Engineer: The target is a DUF910 family protein from Bacillota: MTYFELQQLLKQYHTFIYTGDKCGDLDLIQTEIKELYQLGLIDEKIYRDANITIMQERRIEKLKRTQ

The starting antibody Fv is: VH: QVQLVQSGAEVKKPGASVKVSCKASGYTFTDYLIHWVRQAPGQGLEWMGYINSLVGQTSYHQNFKDRVTMTRDTSISTAYMELSRLRSDDTAVYYCARESFEPESDLSLDIWGQGTTVTVSS VL: DIVMSQSPSSLSASVGDRVTITCKSSQSLGGEGTIYYPLAWYQQKPGKSPKLLIYWADSLESGVPDRFSGSGSGTDFTLTISSLQPEDFATYYCQQHYDGRTFGQGTKLEIK

Co-folded model of the target and the binder:
């Protein structure tokens, strides 16, 4: 799952997250994705793919900030 | 303190059903999914399915979907697995396990019950 | 189902040895560029329930000694015990959760 696809998934649930801070955005996205999973609105496969995308995007952003 | 405690050993005849319970303590039961995994004597681990403790949604492995029913009672923090039309090859130890919801370790099975031995013999 | 094949099926080693157990999946557990693989390792001692050791292929569970490490990518994954201790006598299982959940057949580690 790409980050764009993750944003499209959230759009299906009327969630738009863009605060100007990528790490802050990823934290909010993770909270929303976990809630959808706990409510049974997305399955384990979708949750796993979203969670992996979030972790990878967070790592990329942290590496950019430490340069 | 976080633990899953399962019901006691069962002896069943072929064609019967068994219902195993899994009582959670030390955490908020509805925040975590409960998985069921079995282990035949001398064999490896076989995943059976899960239940979402909050909403009761289930997902079953194809091999069990016609015979397994997973339920829960949130008022007593307890999950149940019922397997019907038992055969001798259903003889196994049945485990419940909690799925972690922590972002770093999500989807891993971090807390396991002690196991319930089910023996199916004629 | 994704088949998880472990190697070896059993091994004997002495205290202090470096032990390596491999796990191979029947298909890749992620696409190109994947760095977080949905692969866990569990330890099971005789008569006991499994215990989580490693998640996401290489992340150590809290309370697990740092002599345990995981590595791998794609289809090939490894659990390493850097200096074997007497309490490490157990059976070890890999488990994928990329599509459904399947365990490897297990690797029994015996201490000489």
């Amino acid at each position: 799952m790409t980050y764009f696809e993750l944003q499209q998934l959230l759009k299906q649930y009327h969630t738009f997250i863009y605060t100007g801070d990528k790490c802050g955005d990823l934290d909010l996205i993770q909270t929303e994705i976990k809630e959808l999973y706990q409510l049974g609105l997305i399955d384990e496969k979708i949750y796993r793919d979203a969670n992996i995308t979030i972790m990878q995007e967070r790592r990329i952003e942290k590496l950019k900030r430490t340069q | 303190q976080v633990q899953l405690v399962q019901s006691g050993a069962e002896v069943k005849k072929p064609g019967a059903s068994v219902k195993v319970s899994c009582k959670a303590s030390g955490y908020t039961f509805t925040d975590y999914l409960i998985h069921w995994v079995r282990q035949a004597p001398g064999q490896g681990l076989e995943w059976m399915g899960y239940i979402n403790s909050l909403v009761g949604q289930t997902s079953y492995h194809q091999n069990f979907k016609d015979r397994v029913t997973m339920t829960r009672d949130t008022s007593i923090s307890t999950a149940y697995m019922e397997l019907s039309r038992l055969r001798s090859d259903d003889t196994a130890v049945y485990y419940c396990a909690r799925e972690s919801f922590e972002p770093e370790s999500d989807l891993s099975l971090d807390i396991w019950g002690q196991g319930t031995t089910v023996t199916v013999s004629s | 189902d994704i088949v998880m094949s472990q190697s070896p099926s059993s091994l004997s080693a002495s205290v202090g040895d470096r032990v390596t157990i491999t796990c191979k999946s029947s298909q890749s557990l992620g696409g190109e560029g994947t760095i977080y693989y949905p692969l866990a390792w569990y330890q099971q001692k005789p008569g006991k329930s499994p215990k989580l050791l490693i998640y996401w292929a290489d992340s150590l569970e809290s309370g697990v000694p740092d002599r345990f490490s995981g590595s791998g990518s794609g289809t090939d994954f490894t659990l390493t015990i850097s200096s074997l201790q007497p309490e490490d006598f157990a059976t070890y299982y890999c488990q994928q959760h990329y599509d459904g959940r399947t365990f490897g057949q297990g690797t029994k580690l015996e201490i000489k």

Analyst: Every structure and every effect on binding here is a computational prediction rather than a measurement.

Engineer: Numbering each chain sequentially, heavy-chain P103 in CDR-H3 rests against target Q30. Is P103F a good idea or a bad idea for binding?

Analyst: Neither, really. Predicted binding holds steady. Phenylalanine also lies against Q30 and finds no new partner, so the larger ring seems to add little here. The starting design remains the running best.

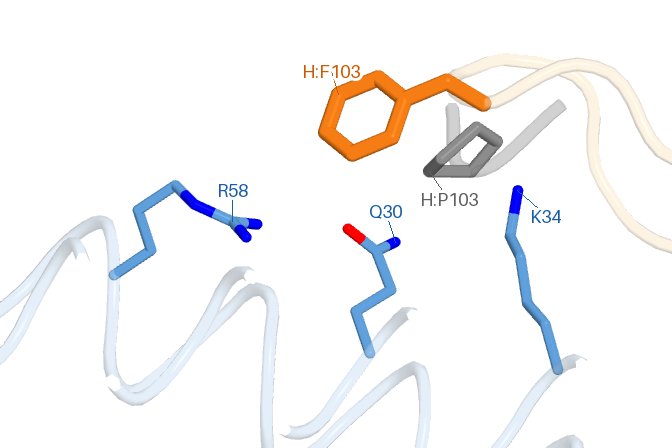
Heavy-chain P103F, with the old side chain in gray, the new one in orange, and target Q30, K34 and R58 in blue. Here and below, any dashes link polar atoms that lie close in one sampled model; the text follows the consensus of the predictions, so the two can differ.

Engineer: In CDR-L3, light-chain H97 hydrogen-bonds through its backbone to target R48, while G100 has no consistent contact. What happens if we go with light-chain H97D and G100H?

Analyst: Predicted binding gets weaker, so neither is kept. The candidate cannot be placed reliably on the target, leaving no contacts to explain the drop, and either change could be responsible.

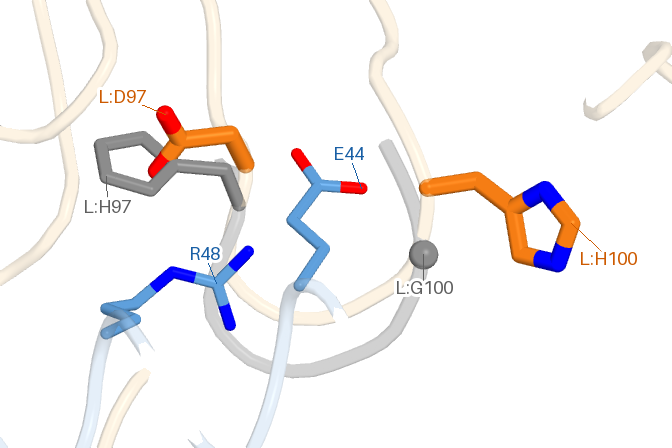
Light-chain H97D and G100H, with target E44 and R48.

Engineer: Heavy-chain L54 in CDR-H2 only grazes target Q38 and L39. Is the L54G candidate a stronger binder than the running best, or a weaker one?

Analyst: A weaker one, by prediction, so leucine stays. The new contacts are uncertain. Glycine removes the side chain and frees the backbone, which might loosen the loop.

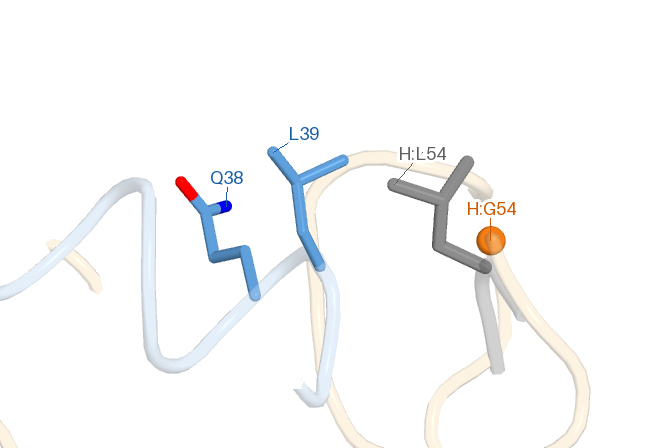
Heavy-chain L54G, with target Q38 and L39.

Engineer: Light-chain G33 in CDR-L1 just brushes target Q56. G33Q: good idea or bad idea?

Analyst: Bad idea; computed binding drops, and glycine stays. No dependable bound arrangement emerges. Glycine can adopt backbone angles that strain other residues, and this loop may rely on that.

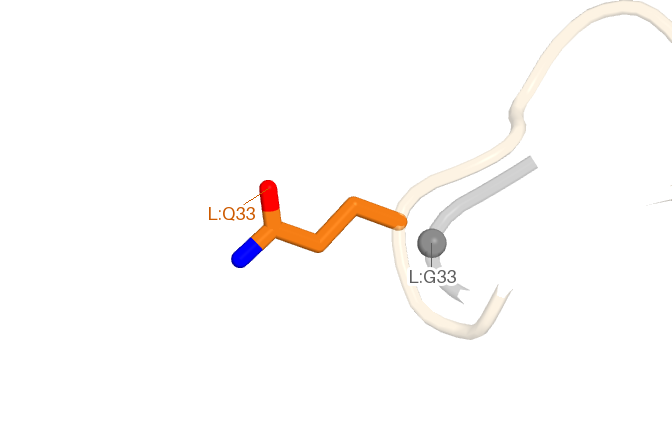
Light-chain G33Q, with no target residue close enough to be drawn.

Engineer: What happens if that same glycine beside target Q56 becomes arginine, light-chain G33R?

Analyst: Binding is expected to weaken, so it is set aside. The placement is again unclear. Since a neutral and a charged side chain both lose ground, added bulk or lost flexibility seems a likelier cause than charge.

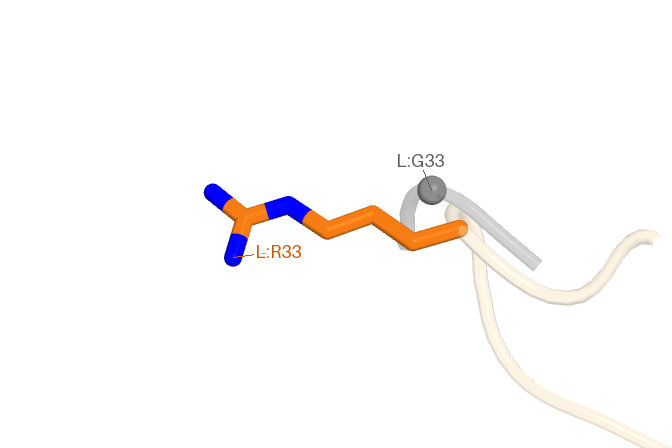
Light-chain G33R, with no target residue near enough to show.

Engineer: Heavy-chain F101 in CDR-H3 leans on target K34. Light-chain I35 in CDR-L1 touches target Q56 and R59, and its backbone hydrogen-bonds to Q56. Do heavy-chain F101M and light-chain I35L make a stronger binder or a weaker one?

Analyst: A stronger predicted binder, and the new running best. M101 keeps the K34 contact, adds a backbone hydrogen bond to it, and reaches target Y37. L35 preserves isoleucine's contacts, while light-chain W56 now meets target R48. Flexible methionine may settle along the helix more easily than a rigid ring, though the credit belongs to the pair.

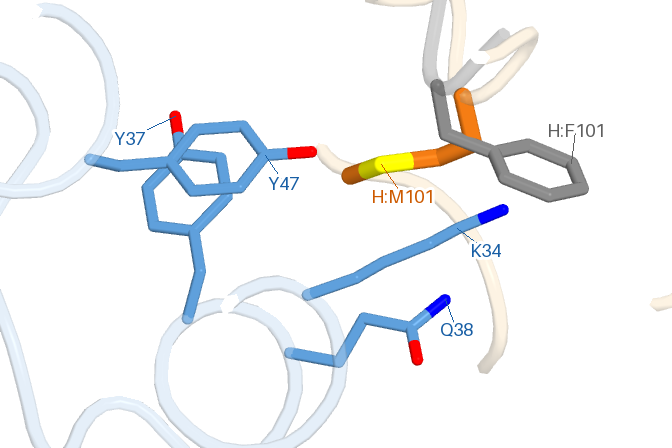
Heavy-chain F101M, with target K34, Y37, Q38 and Y47.

Engineer: Heavy-chain L54 skims target Q38 and L39, and light-chain P38 in CDR-L1 sits against target R48. Heavy-chain L54V with light-chain P38L: good idea or bad?

Analyst: Bad idea; predicted binding falls sharply, and both are dropped. The complex is too uncertain to read contacts from. Valine branches close to the backbone and leucine lacks proline's rigidity, so either could reshape its loop.

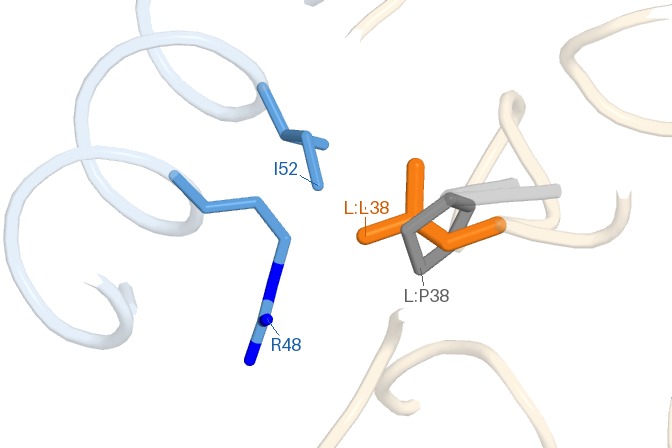
Light-chain P38L, with target R48 and I52.

Engineer: Light-chain T34 in CDR-L1 has only glancing contact with target Q56, as does light-chain D99 in CDR-L3 with target R48. What happens with T34Y and D99R?

Analyst: Modelled binding gets much weaker, so the running best stands. There is no trustworthy placement to explain it. Tyrosine might crowd its loop, or the new arginine might repel target R48, but the effects cannot be separated.

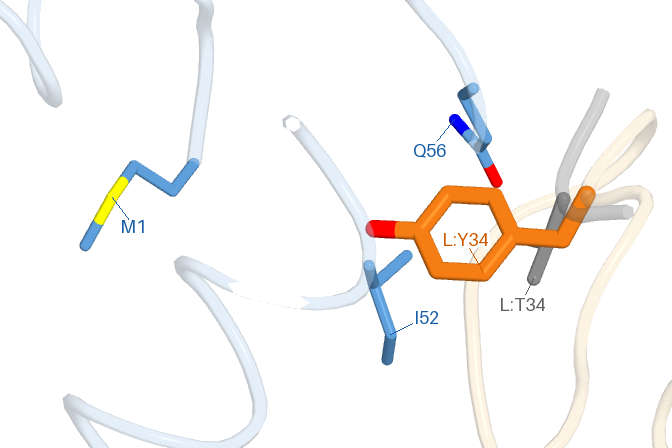
Light-chain T34Y laid onto the earlier design's pose, with target M1, I52 and Q56.

Engineer: In the running best, heavy-chain P103 now only grazes target Q30. On this background, is the P103F candidate stronger or weaker?

Analyst: Stronger, by prediction, and it becomes the running best. The ring lies against both Q30 and target R58, plausibly covering surface that proline cannot reach. The same change is neutral on the starting design, so its benefit appears to depend on heavy-chain F101M, light-chain I35L or both.

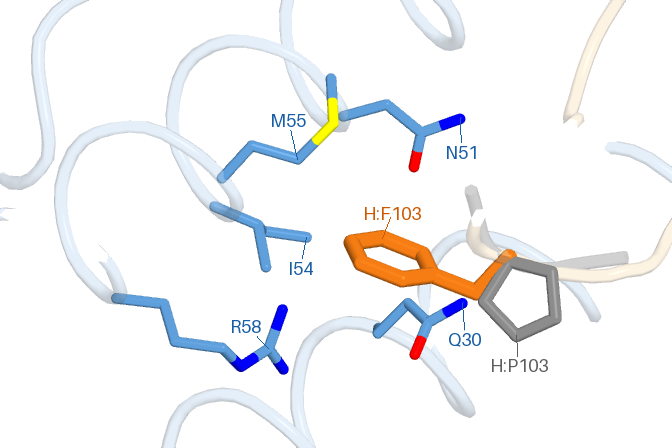
Heavy-chain P103F, with target Q30, N51, I54, M55 and R58.

Engineer: Heavy-chain L33 in CDR-H1 presses against target Y37. Is L33F a good idea or a bad one?

Analyst: Good idea; predicted affinity rises, and it is carried forward. Phenylalanine holds on to Y37 and extends to target Q38. Its broad, flat ring probably covers these neighbouring helix residues better than leucine does.

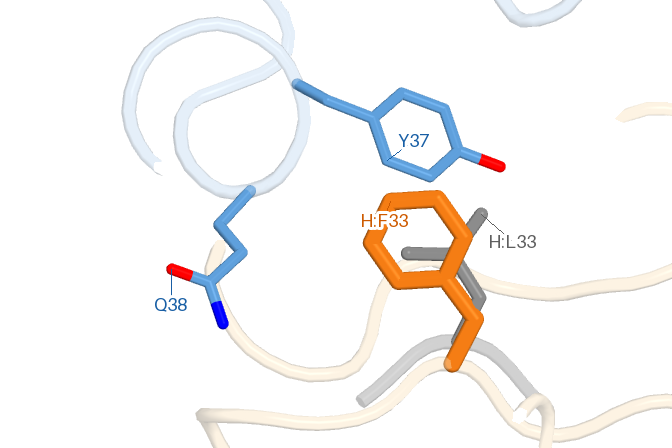
Heavy-chain L33F, with target Y37 and Q38.

Engineer: Heavy-chain D106 in CDR-H3 rests on target Y47 and hydrogen-bonds to it and to N51. Light-chain H97 has its backbone bond to target R48. What happens with heavy-chain D106S and light-chain H97Y?

Analyst: Computed binding improves, giving a new running best. S106 keeps the N51 bond and still touches Y47 without bonding to it, and Y97 keeps the backbone bond to R48. Heavy-chain M101 loses touch with target Q38, and heavy-chain L107 with target Y37, so the contacts don't explain the gain. Serine may be easier to bury than charged aspartate, but either change could account for it.

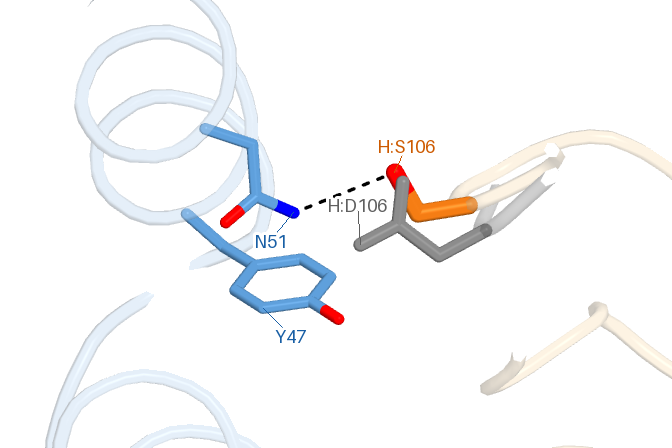
Heavy-chain D106S, with target Y47 and N51.

Engineer: Heavy-chain F103 now nestles among target Q30, N51, I54 and M55, and light-chain G33 still brushes target Q56. With heavy-chain F103S and light-chain G33N, is the binder stronger or weaker?

Analyst: Weaker in the prediction, so neither is kept. S103 scarcely reaches Q30, and N33 only skims Q56. Heavy-chain S106 loses its bond to N51, and light-chain Y36 comes away from target I52. Serine probably leaves the hydrophobic I54 and M55 uncovered, though replacing the glycine may cost something too, as it does in the single changes.

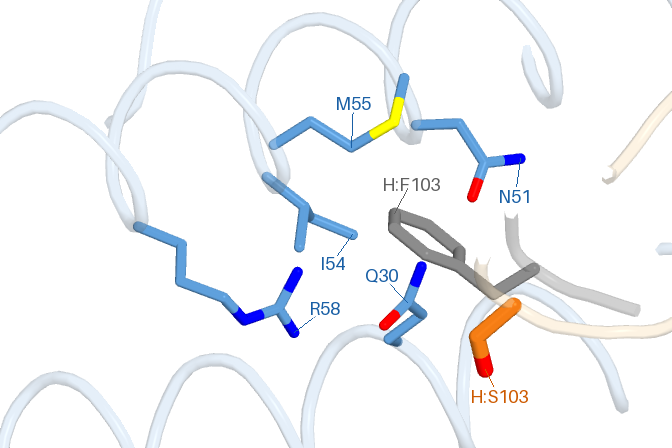
Heavy-chain F103S, with target Q30, N51, I54, M55 and R58.

Engineer: In CDR-L1, light-chain T34 hardly meets target Q56, while light-chain Y36 lies across target I52, M55 and Q56. T34Q with Y36I: good idea or bad?

Analyst: Bad idea; expected binding drops, and the running best stands. Q34 reaches I52, and I36 keeps tyrosine's partners and adds target R59, to which the backbone of light-chain L35 now bonds. Heavy-chain M101 trades its backbone bond to target K34 for packing. Heavy-chain F103 gains a backbone bond to target Q30 but leaves N51 and I54. That shift may outweigh the added contacts, though they give no clear explanation.

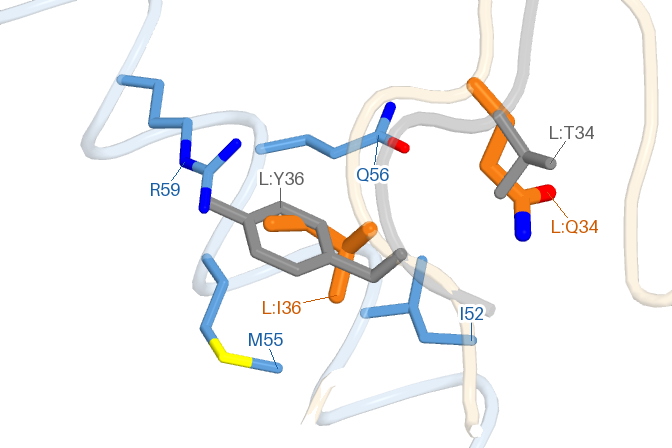
Light-chain Y36I and T34Q, with target I52, M55, Q56 and R59.

Engineer: Heavy-chain S53 in CDR-H2 has no lasting contact, and heavy-chain F103 covers target Q30, N51, I54 and M55. What happens with S53A and F103L?

Analyst: Nothing really; predicted binding is roughly unchanged, so we keep the running best. A53 also has no steady partner, and L103 covers the same residues as the ring. Light-chain D99 gains a salt bridge to target K45, while heavy-chain F33 loses target Q38. Hydrophobic bulk seems to matter more than aromaticity at 103.

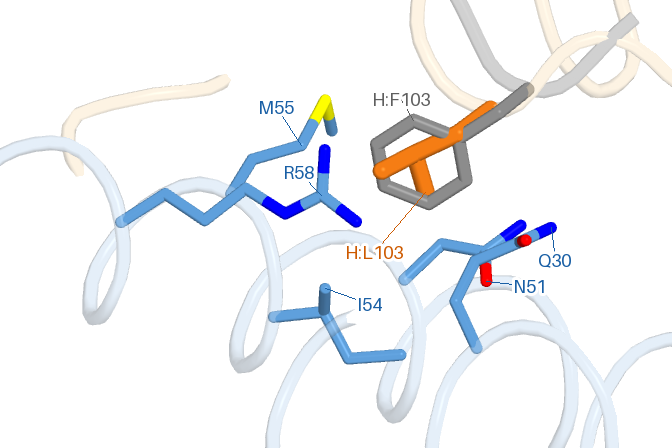
Heavy-chain F103L, with target Q30, N51, I54, M55 and R58.

Engineer: Light-chain L35 lies against target Q56 and R59, with a backbone bond to Q56. Which better describes the L35S candidate, stronger or weaker?

Analyst: Neither; it is predicted to bind equivalently, and leucine stays. Serine replaces those contacts with a hydrogen bond to R59, which may be an even trade on this polar patch.

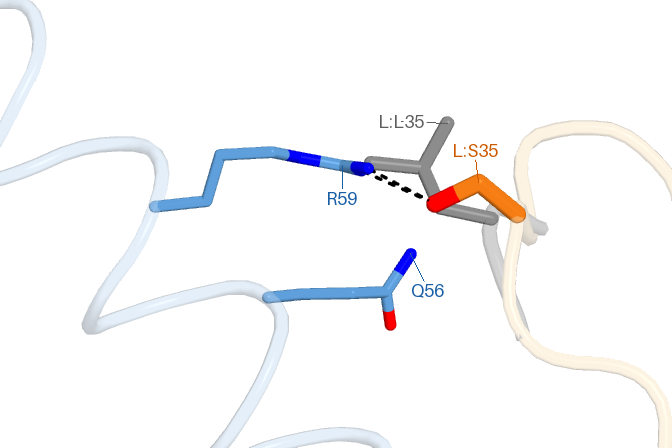
Light-chain L35S, with target Q56 and R59.

Engineer: Which design ranks best overall?

Analyst: The one carrying heavy-chain L33F, F101M, P103F and D106S with light-chain I35L and H97Y. It is predicted to bind far better than the start, and its interface is modelled with confidence. Its sequence is: VH: QVQLVQSGAEVKKPGASVKVSCKASGYTFTDYFIHWVRQAPGQGLEWMGYINSLVGQTSYHQNFKDRVTMTRDTSISTAYMELSRLRSDDTAVYYCARESMEFESSLSLDIWGQGTTVTVSS VL: DIVMSQSPSSLSASVGDRVTITCKSSQSLGGEGTLYYPLAWYQQKPGKSPKLLIYWADSLESGVPDRFSGSGSGTDFTLTISSLQPEDFATYYCQQYYDGRTFGQGTKLEIK

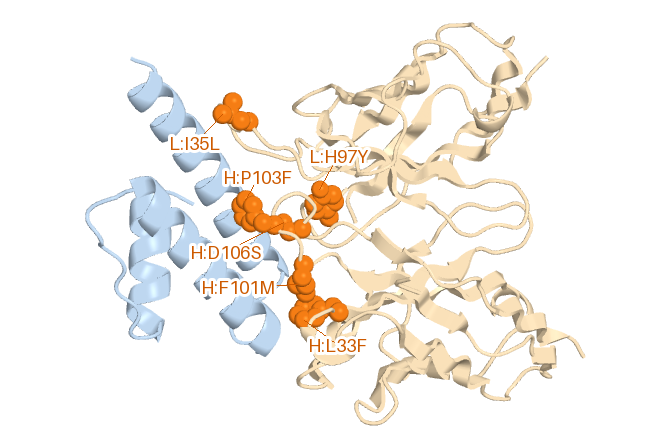
The whole final complex, with the target in pale blue, the binder in pale orange, and side chains that differ from the start as orange spheres.

Engineer: What does this target want from a binder?

Analyst: The predictions favor hydrophobic side chains laid along its helices. On the heavy chain, that means an aromatic ring at 33 against target Y37 and Q38, phenylalanine or perhaps leucine at 103 over target I54 and M55, and L107 against target Y47 and R48. Light-chain Y36 and W56 cover target I52 and M55. Flexible heavy-chain M101, small neutral heavy-chain S106 and aromatic light-chain Y97 are favored too, though only as parts of paired changes.

Polar contacts complete the modelled interface. Heavy-chain D31 and N52 bond to target Q38, heavy-chain Q57 to target G40, and heavy-chain E99 to target Y37. The backbones of light-chain Y97 and Y98 hold target R48, and light-chain R101 pairs with target E44. Light-chain position 35 accepts leucine or serine.

The predictions favor keeping light-chain G33 and avoiding glycine at heavy-chain 54. They go most strongly against heavy-chain L54V with light-chain P38L, and light-chain T34Y with D99R. They also disfavor light-chain H97D with G100H, light-chain T34Q with Y36I, and heavy-chain F103S with light-chain G33N. A loop residue that hardly touches the target is not necessarily free to change.